# Mutating a minibinder against a Paenibacillus ABM domain protein

The target is an ABM domain-containing protein from an unclassified Paenibacillus.

Target sequence: MMEQMTDMKSQENEVLELVMFRLKADTDPKQFIAAAGILEQLLANQIPGFVRRSLLCTEDGTSWTDLISWKDMQSAVSALKQLPATVEFKNFASMIDPQDMVMRHLIPAQKWGTES

Starting binder: MTLAELQRRVREIFREEGVEDSALLIYFLSYVSLKRYRGLSEEEAEELRRELSKTFPEADAVAARVEELLRQ

A model of the two together, with the target as the first chain:
Amino acid sequence: MMEQMTDMKSQENEVLELVMFRLKADTDPKQFIAAAGILEQLLANQIPGFVRRSLLCTEDGTSWTDLISWKDMQSAVSALKQLPATVEFKNFASMIDPQDMVMRHLIPAQKWGTES
Amino acid sequence: MTLAELQRRVREIFREEGVEDSALLIYFLSYVSLKRYRGLSEEEAEELRRELSKTFPEADAVAARVEELLRQ
């Protein structure tokens, strides 16, 4: 039954990875955004199941959110296997303050509004 | 235990072990989130731990404690 239940699962939903954080003291936001962009190129070109990403911050630049859309949960798991060994991920992550970091994996419960 | 409390305890483990590597922390926060949400297979978890040990010298210091935390 385990194999049959896995085979009979409906299509897996999009998974949103939400990371909220502050940057380490004295981090230049332009350098952080540049490192995020280098990681973006890796995600887009090398990581199966990556869909889209938004890097967000408060107007005063003190609180940041990295919101990543994955095709399904398996894609998010697969990315966790691949990213830690990459210089792109390590460089990006090295700028983040570990003390206030929050992470969630979410599925869309409902969406409203205009979408592209 | 809620995911928020689980992740707070992961951050406490890092603090107590003196591990300040943010990439490793992101990894373990993601790991516990994925394991709670999907229930990673033991095979998947073992693969992740093997790759982690190659990449982060401090991983072994925290990995056992995170696994013990997950068994609670």

All structures and outcomes here are computed predictions, with no experimental confirmation.

## Helix 2 and the facing side of helix 3

The first candidate, p.Ser30Tyr, seems to diminish predicted affinity relative to the reference, initially the starting binder. Ser30, in binder helix 2, only grazes target Leu80, Met103 and His105. Tyrosine packs against all three and hydrogen-bonds to target Glu17. The added contacts do not help, perhaps because the ring crowds a tight space.

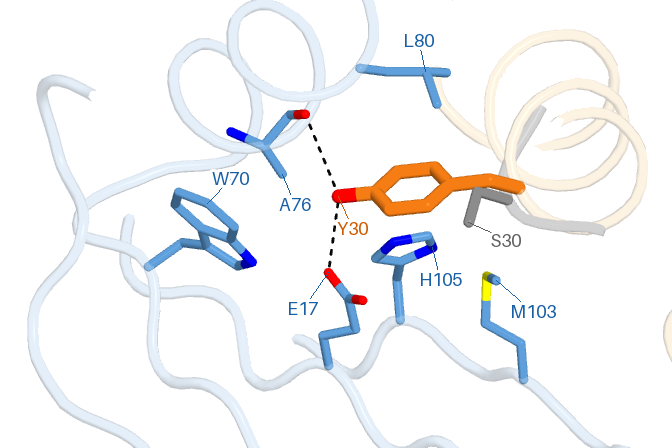
p.Ser30Tyr near target Glu17, Leu80, Met103 and His105, with the old side chain gray, the new one orange and target residues blue. Throughout, dashed lines are the polar contacts of just the one model drawn; only those that persist from model to model count as bonds in the text.

With p.Ser30Met, the binder is predicted to underperform the reference. Methionine rests on target Leu80 and Met103, but binder Leu29 loses its own contact with Met103. An aromatic and a flexible side chain both fare worse than serine, suggesting that this position has little room.

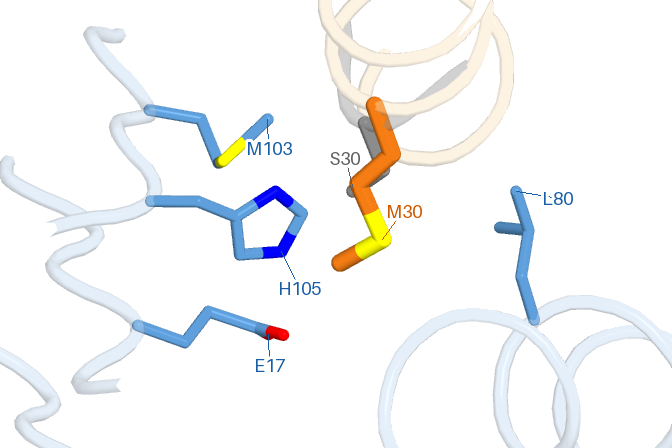
p.Ser30Met near target Leu80, Met103 and His105.

Following p.Ser22Leu, modelled binding is weaker. Ser22, early in helix 2, hydrogen-bonds to the backbone of target Ile96. Leucine cannot make that bond and instead lies against target Ala93, Ser94 and Pro98. The hydroxyl appears to be worth more than the new packing, and serine stays.

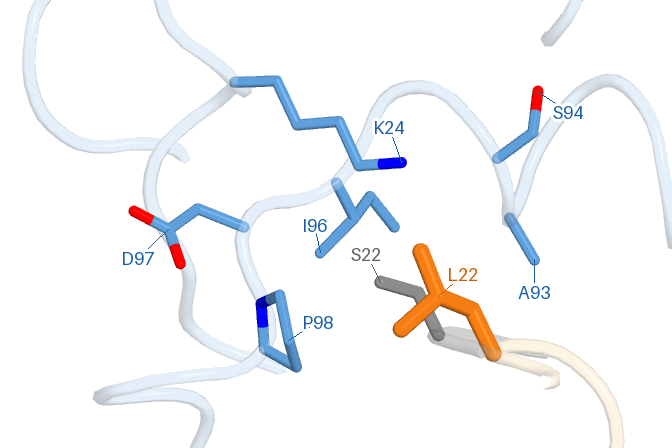
p.Ser22Leu near target Ala93, Ser94, Ile96 and Pro98.

The mutation p.Glu47Val seems to leave predicted affinity intact. Neither side chain at this helix 3 position holds a lasting contact with the target, which probably explains the indifference. The reference is unchanged.

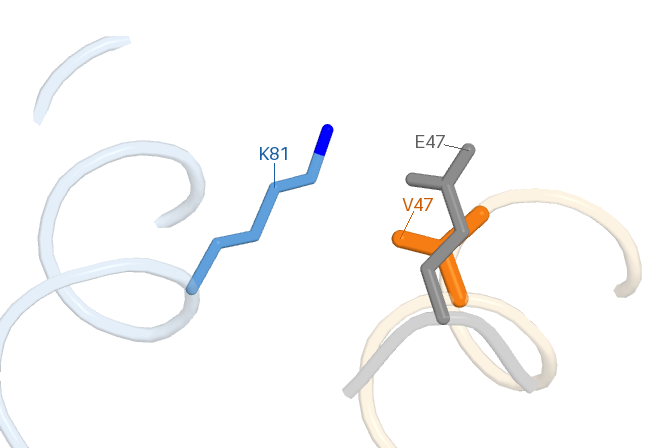
p.Glu47Val near target Lys81.

Assessed together, p.Leu29Lys + p.Leu34Glu fall far below the reference in the prediction. In helix 2, Leu29 normally covers target Met101 and Met103, while Leu34 nestles among target Met73, Ala76, Val77, Leu80 and His105. The candidate has no reliable binding arrangement, so its contacts cannot be read. Putting charges against these largely nonpolar patches is probably costly, though the two effects cannot be separated.

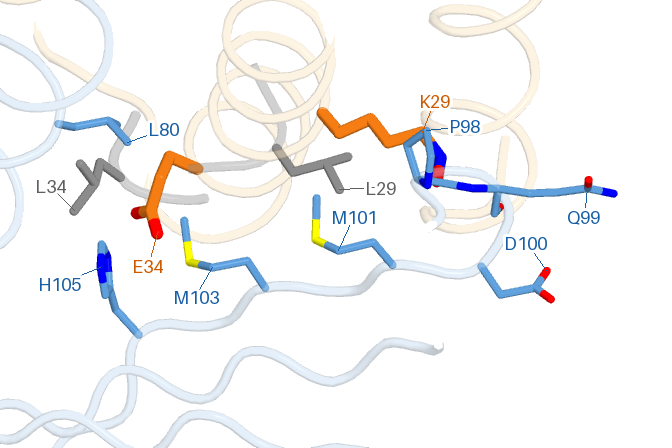
p.Leu29Lys + p.Leu34Glu near target Leu80, Met101, Met103 and His105.

Following p.Tyr37Phe + p.Glu47Gln, the binder is expected to bind about as strongly as before. Phenylalanine, late in helix 2, keeps the tyrosine's packing on target Met73 and Ile107 and adds His105. Gln47 merely brushes target Lys81. The tyrosine hydroxyl looks dispensable in this setting, but neither mutation is kept.

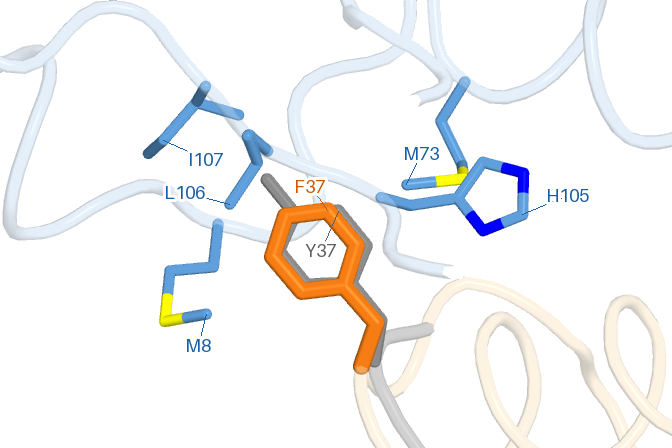
p.Tyr37Phe near target Met73, His105 and Ile107.

The pair p.Tyr37Arg + p.Phe56Ile seems to leave predicted affinity about level. Arg37 gives up the ring's contacts with target Met73 and Ile107 and scarcely reaches His105. In the loop after helix 3, Ile56 loses the phenylalanine's contact with target Pro84. These aromatic contacts may therefore contribute little, and the reference stands.

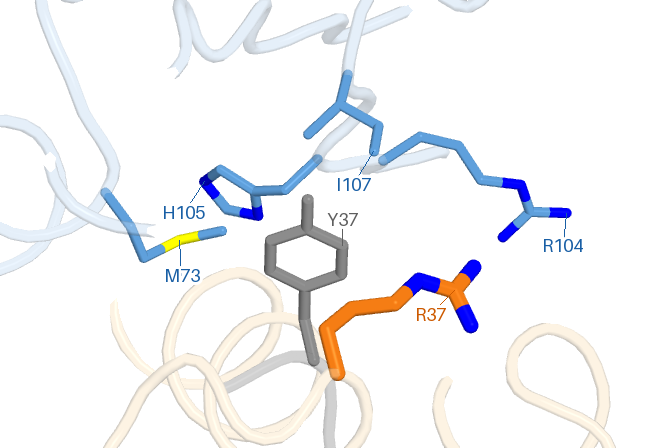
p.Tyr37Arg near target Met73, His105 and Ile107.

## Along the target strand from Val102 to Leu106

With p.Leu3Met + p.Ser33Pro, the binder underperforms the reference in the model. Met3, in helix 1, loses the leucine's packing on target Arg104. Pro33, in helix 2, loses the serine's hydrogen bonds to both the backbone and side chain of target His105. Binder Gln7, Ile26 and Leu34 also shed some packing. Proline has no hydroxyl and tends to distort helices, making it the likelier cause, although it is not tested alone.

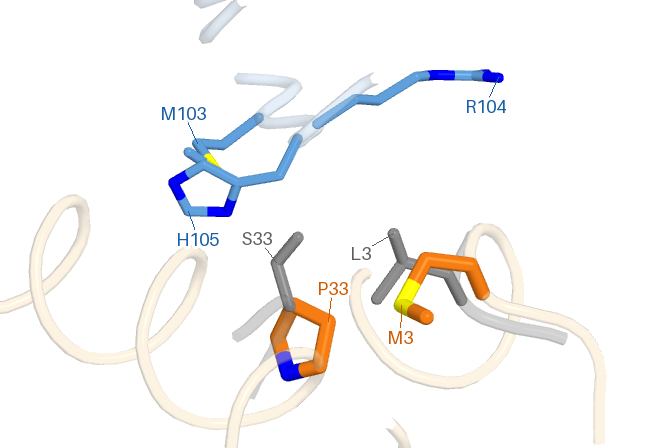
p.Leu3Met + p.Ser33Pro near target Met103, Arg104 and His105.

Following p.Gln7Asn, the binder is predicted to bind more strongly, and this candidate becomes the reference. Gln7, in helix 1, both packs on target Met103 and hydrogen-bonds to its backbone. Asparagine keeps only the bond, and binder Arg38 loses its contact with target Met73. Contacts alone do not explain the gain; the shorter amide may reach the strand with less strain.

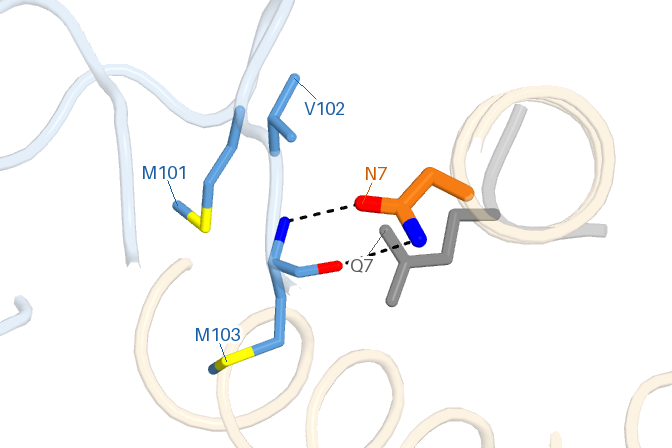
p.Gln7Asn near target Met101, Val102 and Met103.

## The target's helices and the binder's periphery

The mutation p.Glu51Ile seems to leave computed affinity intact. Glu51, in helix 3, has no persistent target contact, whereas isoleucine leans on target Lys81. The salt bridge to that lysine passes from binder Glu44, which makes it in the current reference, to Glu47. This looks like an even exchange, and it is not carried forward.

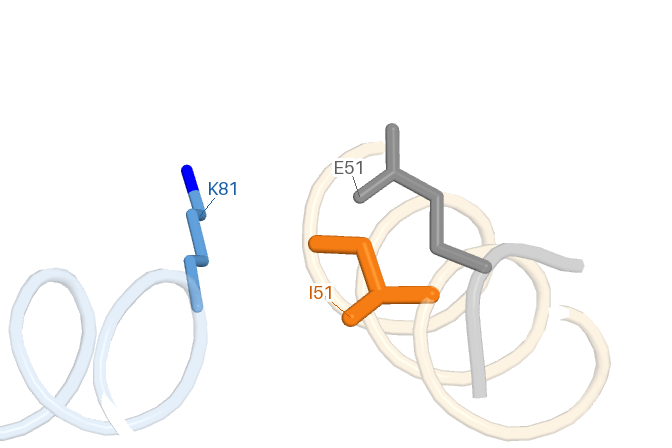
p.Glu51Ile near target Lys81.

Assessed as a pair, p.Ile26Met + p.Gly39Ala are predicted to outperform the reference, and both are kept. Met26, in helix 2, retains the isoleucine's contacts with target Phe89 and Met101 but drops Ala93. In the loop after that helix, Ala39 packs on target Met73, which glycine only skims. Binder Arg11 and Thr55 gain hydrogen bonds to target Gln99 and Lys90, respectively. A more flexible side chain at 26 or the extra methyl at 39 could improve the fit, but neither can be credited alone.

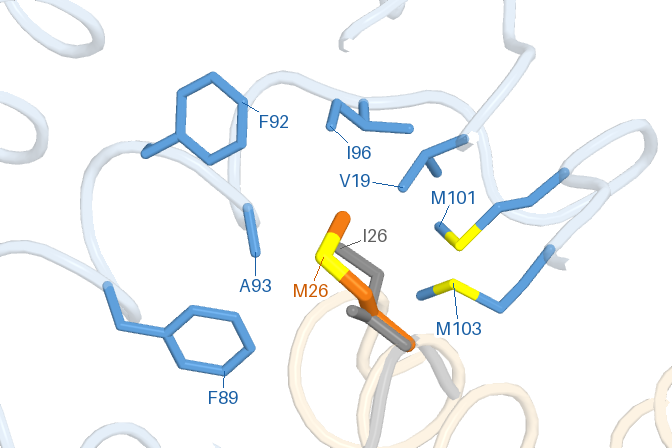
p.Ile26Met near target Phe89, Ala93 and Met101.

Following p.Leu3Glu, modelled binding is about as strong as before. Glutamate preserves the packing on target Arg104 and adds a salt bridge to it. An ion pair at the edge of an interface may barely repay the water it displaces, and Leu3 stays.

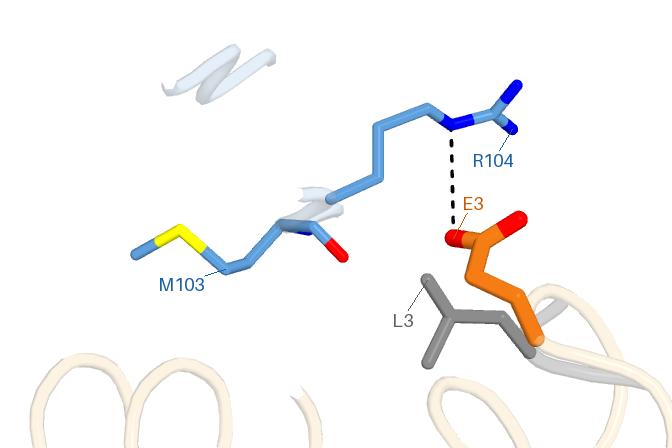
p.Leu3Glu near target Met103 and Arg104.

The mutation p.Arg71Ala seems to leave predicted affinity intact. This helix 4 position makes no sustained contact as either arginine or alanine, so the interface has little to gain or lose. The reference is unchanged.

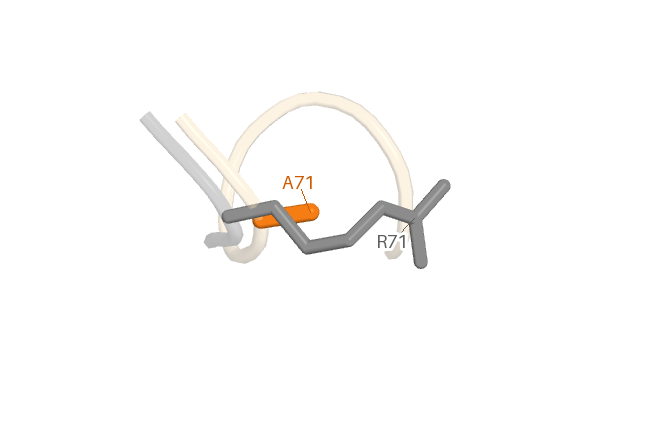
p.Arg71Ala, with no target residue close enough to be drawn.

## Around target Pro84 to Pro98

With p.Ser22Asp, the binder is predicted to underperform the reference by a wide margin. Aspartate forms a salt bridge with target Lys24 and touches Ala93 and Ser94, but the bond to the Ile96 backbone disappears. Binder Arg11 and Tyr37 also lose hydrogen bonds to the backbone of target Gln99 and His105. Serine probably donates its bond to a carbonyl, which a charged carboxylate cannot do and would repel.

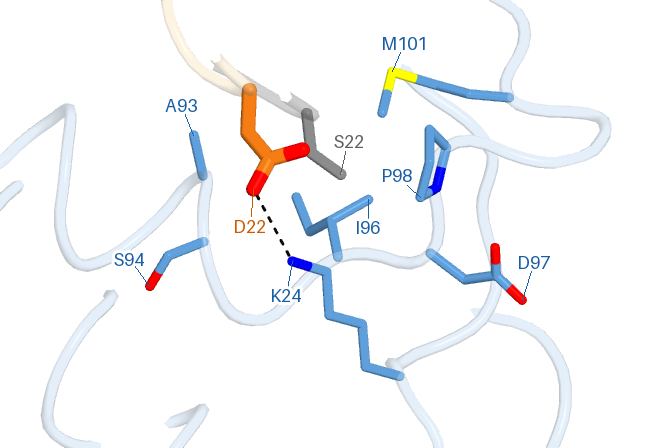
p.Ser22Asp near target Lys24, Ala93, Ser94 and Ile96.

Following p.Leu3Val + p.Ser22Leu, expected binding is weaker. Val3 still packs on target Arg104, while Leu22 again trades the Ile96 bond for contacts with target Ala93, Ser94 and Pro98. Binder Leu25 loses its packing on target Met101, and binder Glu44 loses its salt bridge. Because p.Ser22Leu also fares worse alone, it is the probable cause.

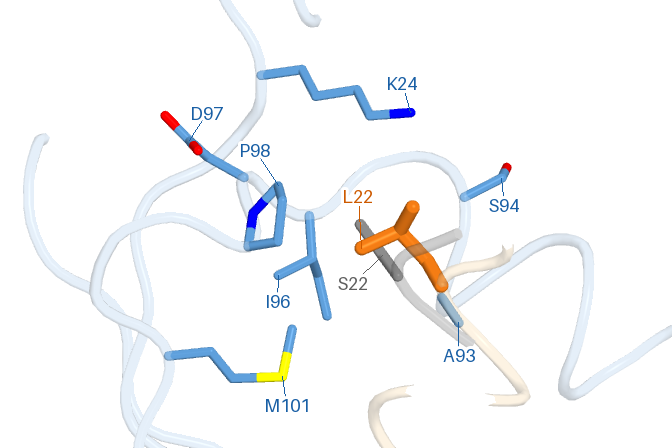
p.Ser22Leu near target Ala93, Ser94, Ile96 and Pro98.

The mutation p.Phe56Gln seems to leave modelled affinity about the same. In the reference, Phe56 lies against target Pro84 and Lys90. Glutamine holds neither, and the neighbouring binder Thr55 loses contacts with the same two residues. As with the earlier isoleucine, this suggests that the loop adds little. Phe56 stays.

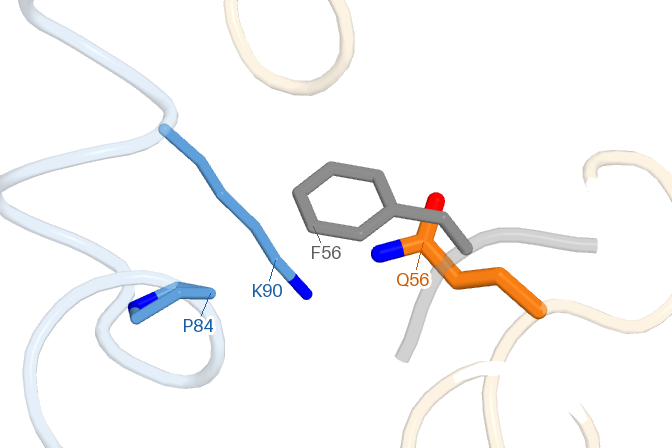
p.Phe56Gln near target Pro84 and Lys90.

With p.Tyr27Thr, the binder is predicted to outperform the reference and replaces it. Tyr27, in helix 2, spans target Leu80 and Pro84, while threonine touches only Pro84. Binder Leu40 now reaches Leu80 and binder Leu52 reaches Pro84, although binder Leu48 and Thr55 lose some contacts. Removing the bulky ring may let the surrounding leucines settle against the target's helical surface.

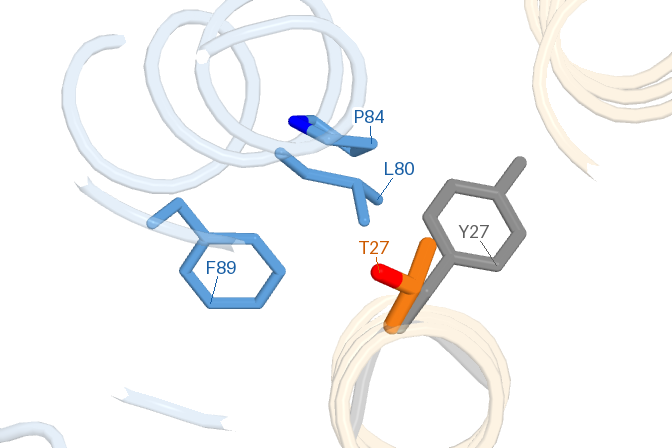
p.Tyr27Thr near target Leu80, Pro84 and Phe89.

## The whole interface

The best design carries p.Gln7Asn + p.Ile26Met + p.Tyr27Thr + p.Gly39Ala. It is predicted to bind far better than the starting binder, with a confidently modelled interface.

Final binder: MTLAELNRRVREIFREEGVEDSALLMTFLSYVSLKRYRALSEEEAEELRRELSKTFPEADAVAARVEELLRQ

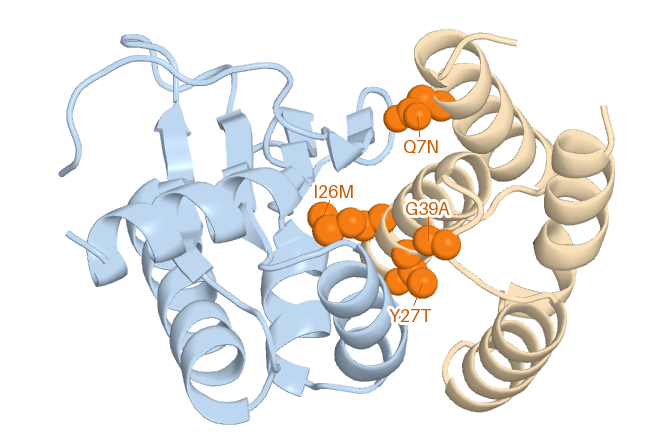
The final complex, with the target pale blue, the binder pale orange and side chains that differ from the start as orange spheres.

The predictions favor a binder whose helix 2 lays nonpolar side chains across the target. Leu25, Met26 and Leu29 cover target Met101 and nearby Pro98, Phe89 and Met103, while Leu34 fills the patch around target Met73, Val77 and Leu80. The gain with Met26 comes jointly with Ala39, which sits against target Met73.

Around this core, the models favor short polar side chains that bond to the target's backbone: Asn7 to Met103, Ser22 to Ile96 and Ser33 to His105. Binder Arg11 adds bonds to target Gln99 and Met101. Small residues also suit binder positions 27 and 30, where threonine and serine are each preferred to tyrosine.

Binder positions 3, 37, 47, 51, 56 and 71 accept substitutions with little predicted effect, and extra contacts or a salt bridge there bring no clear gain. The predictions argue against bulk at 30, charging 29 and 34 together, and probably proline at 33. They also disfavor trading the Ser22 hydrogen bond for either nonpolar packing or a salt bridge.